Changing a minibinder against TonB

The target is the energy transducer TonB from Novosphingobium, possibly just one domain of it.

Target sequence: MLLRSHRYARLVMSVFALPAFVVPAAPGQAQTERPAGAAHPVRASADAAPLPPPGQSARPLNDPASWVTTQDYPAQALRDDHQGVVEFSLVIGLEGQVSECHIRSSSGSGALDEATCRLVRERARFAPAVDQNARPVVGHYLNRVRWVMPRPARPEAGELVMSFLVGPDGARSDCRIESAVGGAAQAVAGRNPCVPGSYASGYLDAAGKPVTRRVRTTVRYEVLPVP

Starting binder: DDDEEEIEYSFVFNGKDYREASADEFNDFILKIAEMLQDIAAAANDDDDDDDDNDEDLKDAIKALKKYIKEFLKKHGYGLQRITLKF

Predicted starting complex, target first:
Amino acid sequence: MLLRSHRYARLVMSVFALPAFVVPAAPGQAQTERPAGAAHPVRASADAAPLPPPGQSARPLNDPASWVTTQDYPAQALRDDHQGVVEFSLVIGLEGQVSECHIRSSSGSGALDEATCRLVRERARFAPAVDQNARPVVGHYLNRVRWVMPRPARPEAGELVMSFLVGPDGARSDCRIESAVGGAAQAVAGRNPCVPGSYASGYLDAAGKPVTRRVRTTVRYEVLPVP
Amino acid sequence: DDDEEEIEYSFVFNGKDYREASADEFNDFILKIAEMLQDIAAAANDDDDDDDDNDEDLKDAIKALKKYIKEFLKKHGYGLQRITLKF
Repeated sequence: MLLRSHRYARLVMSVFALPAFVVPAAPGQAQTERPAGAAHPVRASADAAPLPPPGQSARPLNDPASWVTTQDYPAQALRDDHQGVVEFSLVIGLEGQVSECHIRSSSGSGALDEATCRLVRERARFAPAVDQNARPVVGHYLNRVRWVMPRPARPEAGELVMSFLVGPDGARSDCRIESAVGGAAQAVAGRNPCVPGSYASGYLDAAGKPVTRRVRTTVRYEVLPVP
Repeated sequence: DDDEEEIEYSFVFNGKDYREASADEFNDFILKIAEMLQDIAAAANDDDDDDDDNDEDLKDAIKALKKYIKEFLKKHGYGLQRITLKF
């Protein structure tokens, strides 16, 4: 005869599947788009606007990808789950300094827009533009920053099996992790779920005497793909 | 075998306000469930015949677990759909 109570809830709540969603491929940090080159920042386009003499455009001296990093993500934008692309233009002075930064296309977040120009002004280093006589001239540079929320490794499916003793007084002891597979193995490596505890009473045998029992628990879970 | 109890949760999508849980957040959630399940399993084994007080303690513990799971799934949306618990 089972001495255990079967007084527990079987809870099954079934709901329909989730809608699909699009995930940006970025590695979870702000990305400075590859420079298309400072391709004609003030040059007349193919139209009739006057062209400066042929020379050399302002050129980054440090890697544009280093101007904005994951650590730079504004706290406000993180709290509000804002991300997006900031397109910006720079005015490069005669000594290669960034003299102006203008938002050409907003990310939709003032915090991300402001951070973009602040960081680029602080960190970007340029060789100045020159004319055909190698004389410095004011230069322009167009690029973009893609702000993508950091995404750590996705959770994995798993199973955790534990056991513990329940003494005659209801105290728990001798907690063991019997097995942990998949995501559960990673979880228990970080923190042991065996915690002390007690209940008001424990088990009784058929004669009504308090006894110790070993209890086994299983948590098994599946993690569905992000839609 | 015949002592096993199962609780299964399926995801409820609540629109545009969810955020997928990170692995760290999810691992902590699983460990918390395992901790709460120890309390439920101990309560479920009280064999005081018709004592409704013991039934209420088990029901309260299961209710707390369900609430915890529901709140996590609501906050994180579709990152988790099925958990099966045995005790």

All structures and binding effects here come from computation rather than experiment.

The first variant changes the binder's Ile7 to Leu, Glu35 to Gln and Gln38 to Pro. Ile7 has no steady contact. In helix 1, Glu35 forms a salt bridge with target Arg191, while Gln38 lies against target Phe164 and Arg172. Predicted binding is about the same, so the starting design remains the baseline. Gln35 trades the bridge for a hydrogen bond to target Asn192, and Pro38 keeps both neighbours, suggesting some tolerance here.

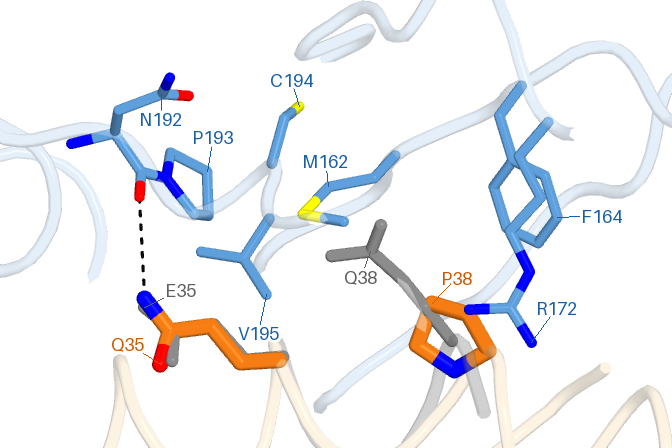
Gln38 to Pro and Glu35 to Gln near target Phe164, Arg172 and Asn192, with old side chains gray, new ones orange and target residues blue. Dashes in these pictures mark polar contacts in a single prediction; the description keeps to bonds found in a majority of the models.

Next, binder Asn14 changes to Gln and Gln81 to Met. Asn14 has no lasting contact, and Gln81, in strand 2, grazes target Leu224. The variant is predicted to bind better and becomes the baseline. Met81 meets target Pro155, and the binder shifts so that its Asp24 pairs with target Arg191. A nonpolar side chain plausibly suits the proline ring, though neither change is tested alone.

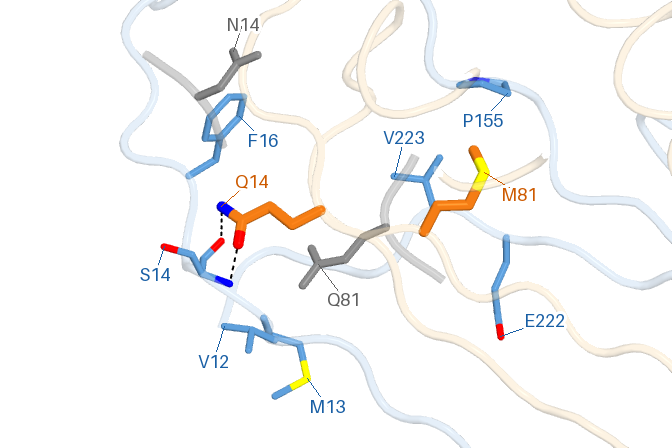
Gln81 to Met and Asn14 to Gln, with target Phe16, Pro155 and Val223.

Binder Ile30 to Ser comes with Lys66 to Glu. Ile30, in helix 1, rests on target Ala187 and Tyr221; Lys66 has no regular partner. By the model, this variant is far less likely to bind, and it is dropped. No reliable pose emerges. Small, polar serine probably leaves a hydrophobic patch uncovered, although the charge reversal may contribute.

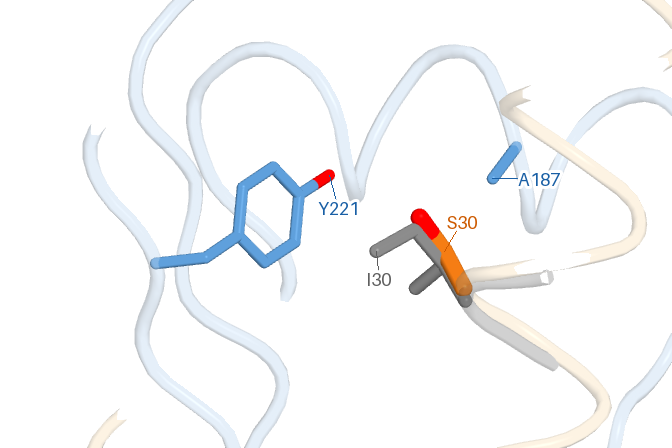
Ile30 to Ser, with target Ala187 and Tyr221.

Another variant changes binder Glu20 to Tyr and Asp46 to Leu. Glu20, in a loop, touches target Pro152, while Asp46, in helix 1, makes no steady contact. The pair is predicted to stabilize the complex and is carried forward. Tyr20 lies along target Arg151 through Arg154, and Leu46 reaches target Gly202 and Tyr203. Both replace a carboxylate with a surface that is easier to bury, which may explain the gain.

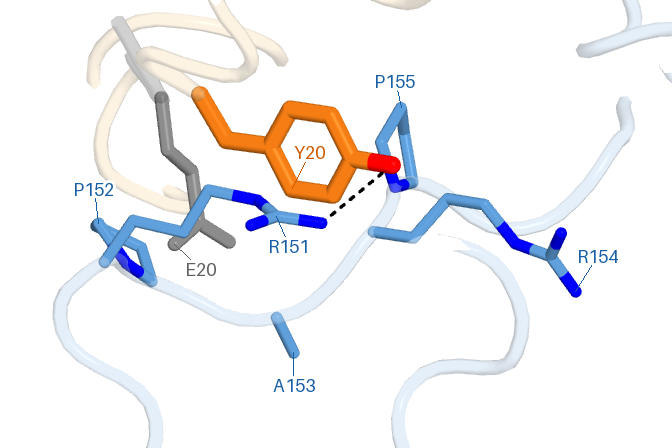
Glu20 to Tyr beside target Arg151 through Pro155.

Binder Ile30 to Arg, Leu80 to Phe and Leu85 to Ala are tried together. Ile30 touches target Tyr221; in strand 2, Leu80 pairs with target Leu224 and Leu85 covers target Val219. Predicted binding is far worse, and the baseline stays. Phe80 keeps the backbone pairing, but Arg30 brings charge against target Ala187 and Tyr221, and Ala85 hardly reaches Val219. Either disturbance of hydrophobic packing could be costly.

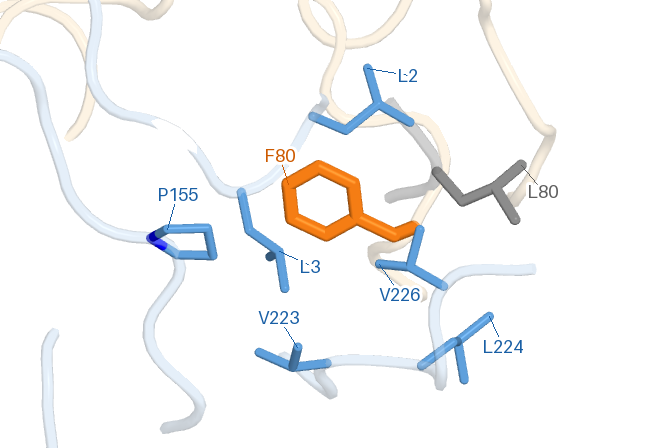
Leu80 to Phe near target Val223, Leu224 and Val226, with the old binder laid onto the new pose.

Binder Ser22 to Thr and Tyr78 to His both fall in loops, where Ser22 brushes target Pro152 and Tyr78 leans on target Pro155. The model finds little difference, so neither is kept. Both contacts persist, suggesting that either ring can serve against Pro155.

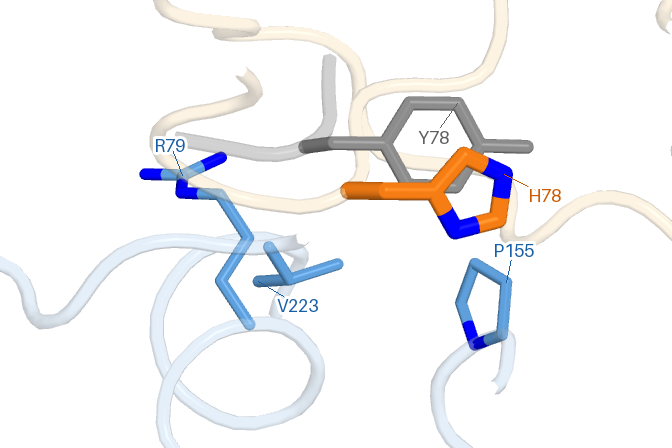
Tyr78 to His, with target Arg79, Pro155 and Val223.

The next variant changes binder Gln38 to Met, Tyr78 to Ile and Leu85 to Asn. Gln38 touches target Phe164 and hydrogen-bonds to the backbone of target Pro193 and Val195, Tyr78 contacts target Pro155, and Leu85 target Val219. The combination is predicted to destabilize the complex and is discarded. Met38 loses those hydrogen bonds, Ile78 moves to target Val223, and Asn85 bonds to target Thr217 instead of covering Val219. Lost packing at position 85 is one plausible cause among several.

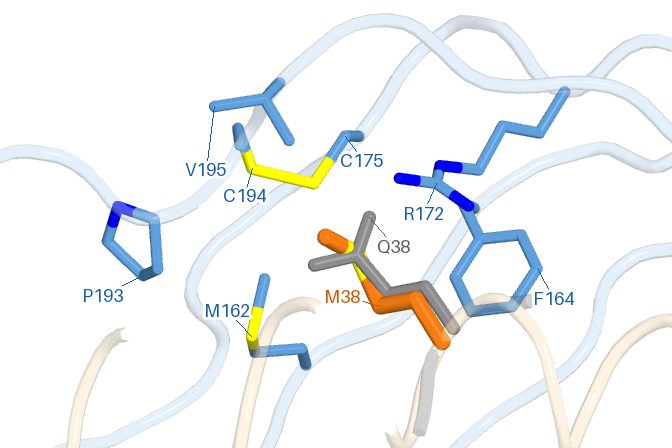
Gln38 to Met near target Met162, Phe164 and Arg172, with the old binder superimposed on the new pose.

Binder Ser22 changes to Ile and Leu37 to Ser. Ser22 only skims target Pro152, while Leu37, in helix 1, sits against target Thr217. This variant is predicted to bind worse and is set aside. Ile22 adds no contact, and Ser37 hydrogen-bonds to Thr217. An exposed hydrogen bond competes with water, so it may not repay the loss of leucine's packing.

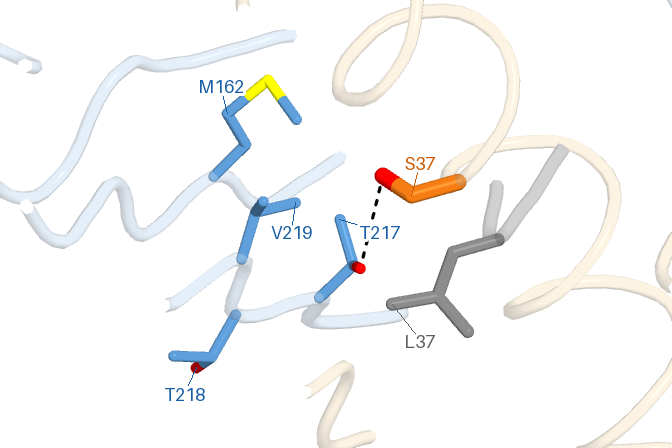
Leu37 to Ser, with target Met162, Thr217 and Val219.

Binder Ala42 to Glu accompanies Asp57 to Glu. Ala42, in helix 1, lightly touches target Phe164, Val166 and Arg172, and Asp57, in helix 2, grazes target Tyr199. Predicted stability is essentially unchanged, as is the baseline. Glu42 hydrogen-bonds to target Tyr199 and Ala200, but binder Ala43 and Leu46 lose contacts with target Tyr199 and Tyr203, respectively. Gains and losses may cancel.

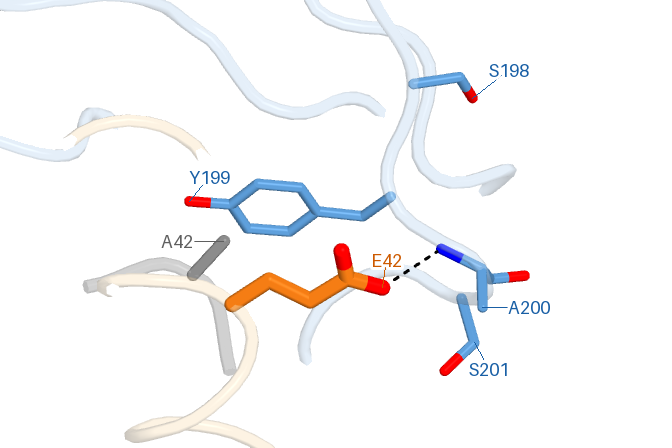
Ala42 to Glu near target Tyr199 and Ala200, with the old binder laid onto the new pose.

Binder Asp2 to Glu is paired with Leu85 to Met. Asp2 has no steady partner, and Leu85 rests on target Val219. By the model, binding is less likely, and the baseline holds. Met85 still touches Val219, while binder Tyr20 slips off target Pro152 and Ala153. Branched leucine may fit better than flexible methionine, but the contacts give no clear explanation.

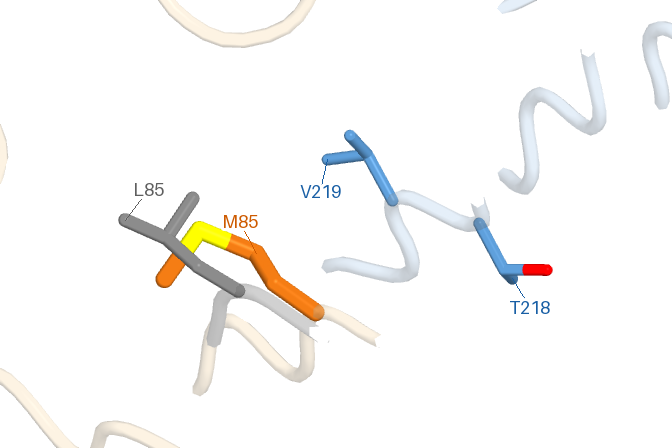
Leu85 to Met beside target Thr218 and Val219.

Then binder Gln38 changes to Ser and Phe87 to Met. Gln38 contacts target Phe164, Pro193 and Val195, while Phe87 just reaches target Arg216 and Thr217. The variant is predicted to bind about equally well and is not adopted. Ser38 retains only Phe164, and Met87 remains marginal, so glutamine's hydrogen bonds appear dispensable.

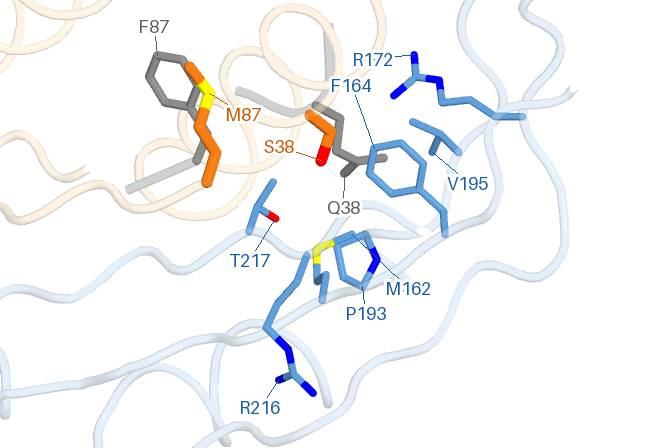
Gln38 to Ser and Phe87 to Met, with target Phe164, Arg216 and Thr217.

In helix 1, binder Ala43 changes to Tyr and Asn45 to Met. The old residues touch target Tyr199 and Tyr203, respectively. The predicted outcome hardly moves, leaving the baseline in place. Both contacts survive and Met45 also reaches target Arg213 and Val215, but extra bulk here seems to buy little.

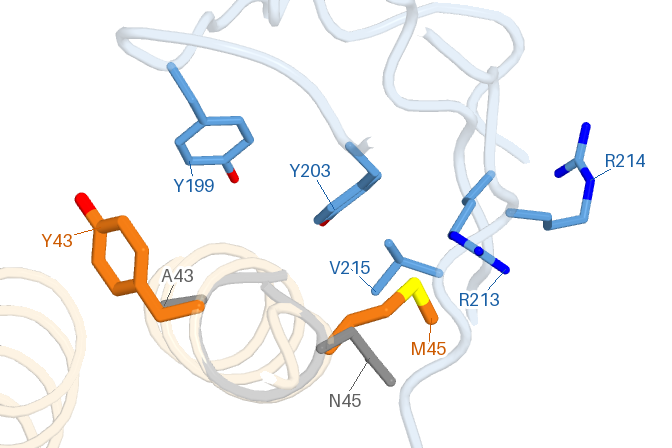
Asn45 to Met and Ala43 to Tyr near target Tyr199, Tyr203 and Val215, with the old binder overlaid on the new pose.

In strand 2, binder Met81 changes to His and Thr84 to Trp. Met81 now only brushes target Pro155, Glu222 and Val223, while Thr84 makes backbone hydrogen bonds with target Arg220. The changes are predicted to destabilize the complex and are dropped. His81 touches target Leu224, and Trp84 pairs with target Leu11 and Val12 instead of Arg220. Disrupted strand pairing is a likely cost.

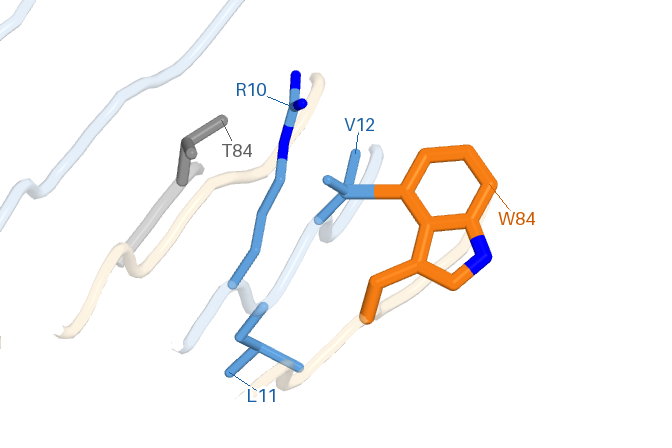
Thr84 to Trp near target Arg10, Leu11 and Val12, with the old binder laid onto the new pose.

Binder Tyr20 to Trp comes with Ile30 to Phe. Tyr20 spans target Arg151 through Arg154, and Ile30 touches target Tyr221. Predicted binding is similar, so the baseline continues. Trp20 keeps only target Ala153, while Phe30 adds target Leu160, Ala184, Ala187 and Val219. The effects may offset each other, and position 30 appears to accept a larger hydrophobic residue.

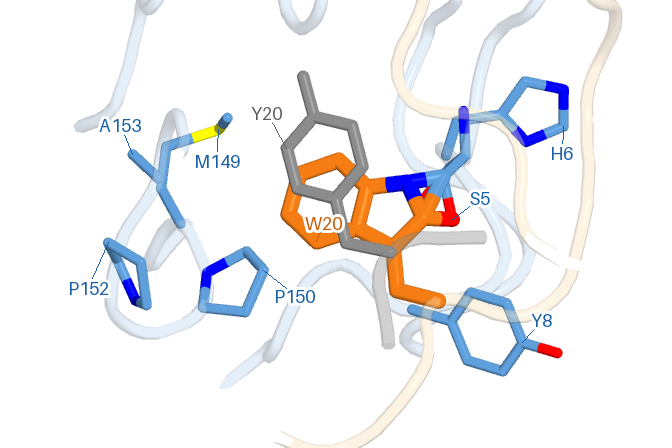
Tyr20 to Trp, with target Tyr8, Pro152 and Ala153.

Binder Tyr18 to Glu joins Ala42 to Glu and Tyr78 to His. Tyr18, in a loop, touches target Arg79, Ala42 grazes the area around target Phe164, and Tyr78 lies on target Pro155. This variant is predicted to bind better and becomes the baseline. Glu18 meets target Pro225 and hydrogen-bonds to the backbone of target Val226, Glu42 again engages target Tyr199 and Ala200, and His78 stays on Pro155. Those last two changes appeared earlier in neutral variants, which points toward Glu18 without isolating it.

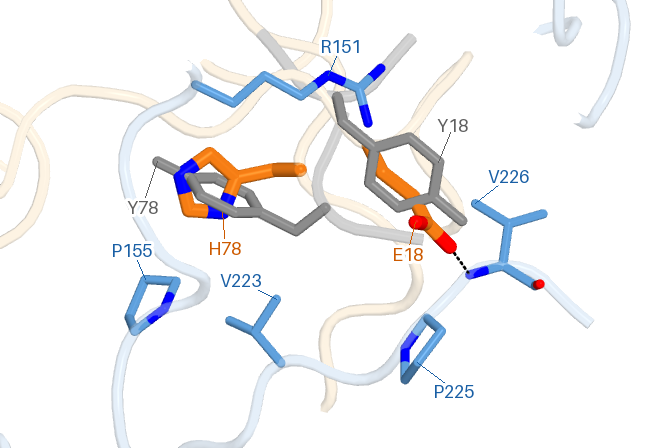
Tyr18 to Glu and Tyr78 to His near target Pro155, Pro225 and Val226, with the old binder laid onto the new pose.

That variant is the best overall, predicted to bind far better than the start. It carries Gln14, Glu18, Tyr20, Glu42, Leu46, His78 and Met81.

Final binder: DDDEEEIEYSFVFQGKDERYASADEFNDFILKIAEMLQDIAEAANLDDDDDDDNDEDLKDAIKALKKYIKEFLKKHGHGLMRITLKF

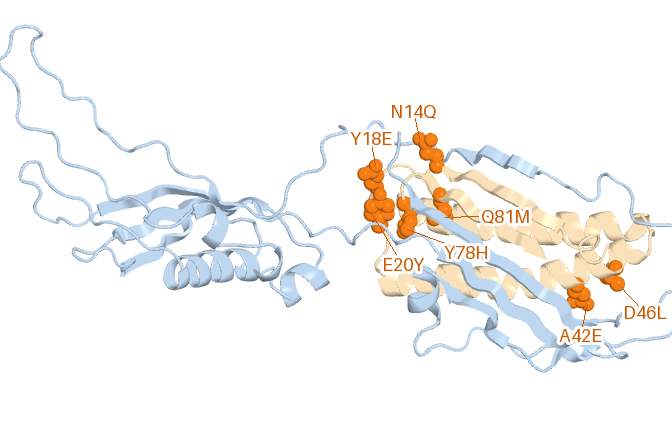
The whole final complex, with the target pale blue, the binder pale orange and side chains that differ from the start as orange spheres.

Against this target, the predictions favor a binder strand whose residues 80, 82, 84 and 86 pair with the backbone of target Leu224, Glu222, Arg220 and Thr218, alongside a helix covering nonpolar surface. They favor a sizeable hydrophobic residue at binder position 30 against target Tyr221, and leucines at 37 and 85 against target Thr217 and Val219. Around the edges, the preferred design has binder Tyr20 along target Pro152 through Pro155, Met81 on target Val223, Glu18 bonding to target Val226, and aspartates facing target Arg191 and Arg172. Binder positions 38, 43 and 45 look more forgiving. Since changes came in groups, the cautions are inferences: avoid small polar or charged residues at 30, serine at 37, replacing Leu85, and bulk at 84 that could disturb the strand pairing.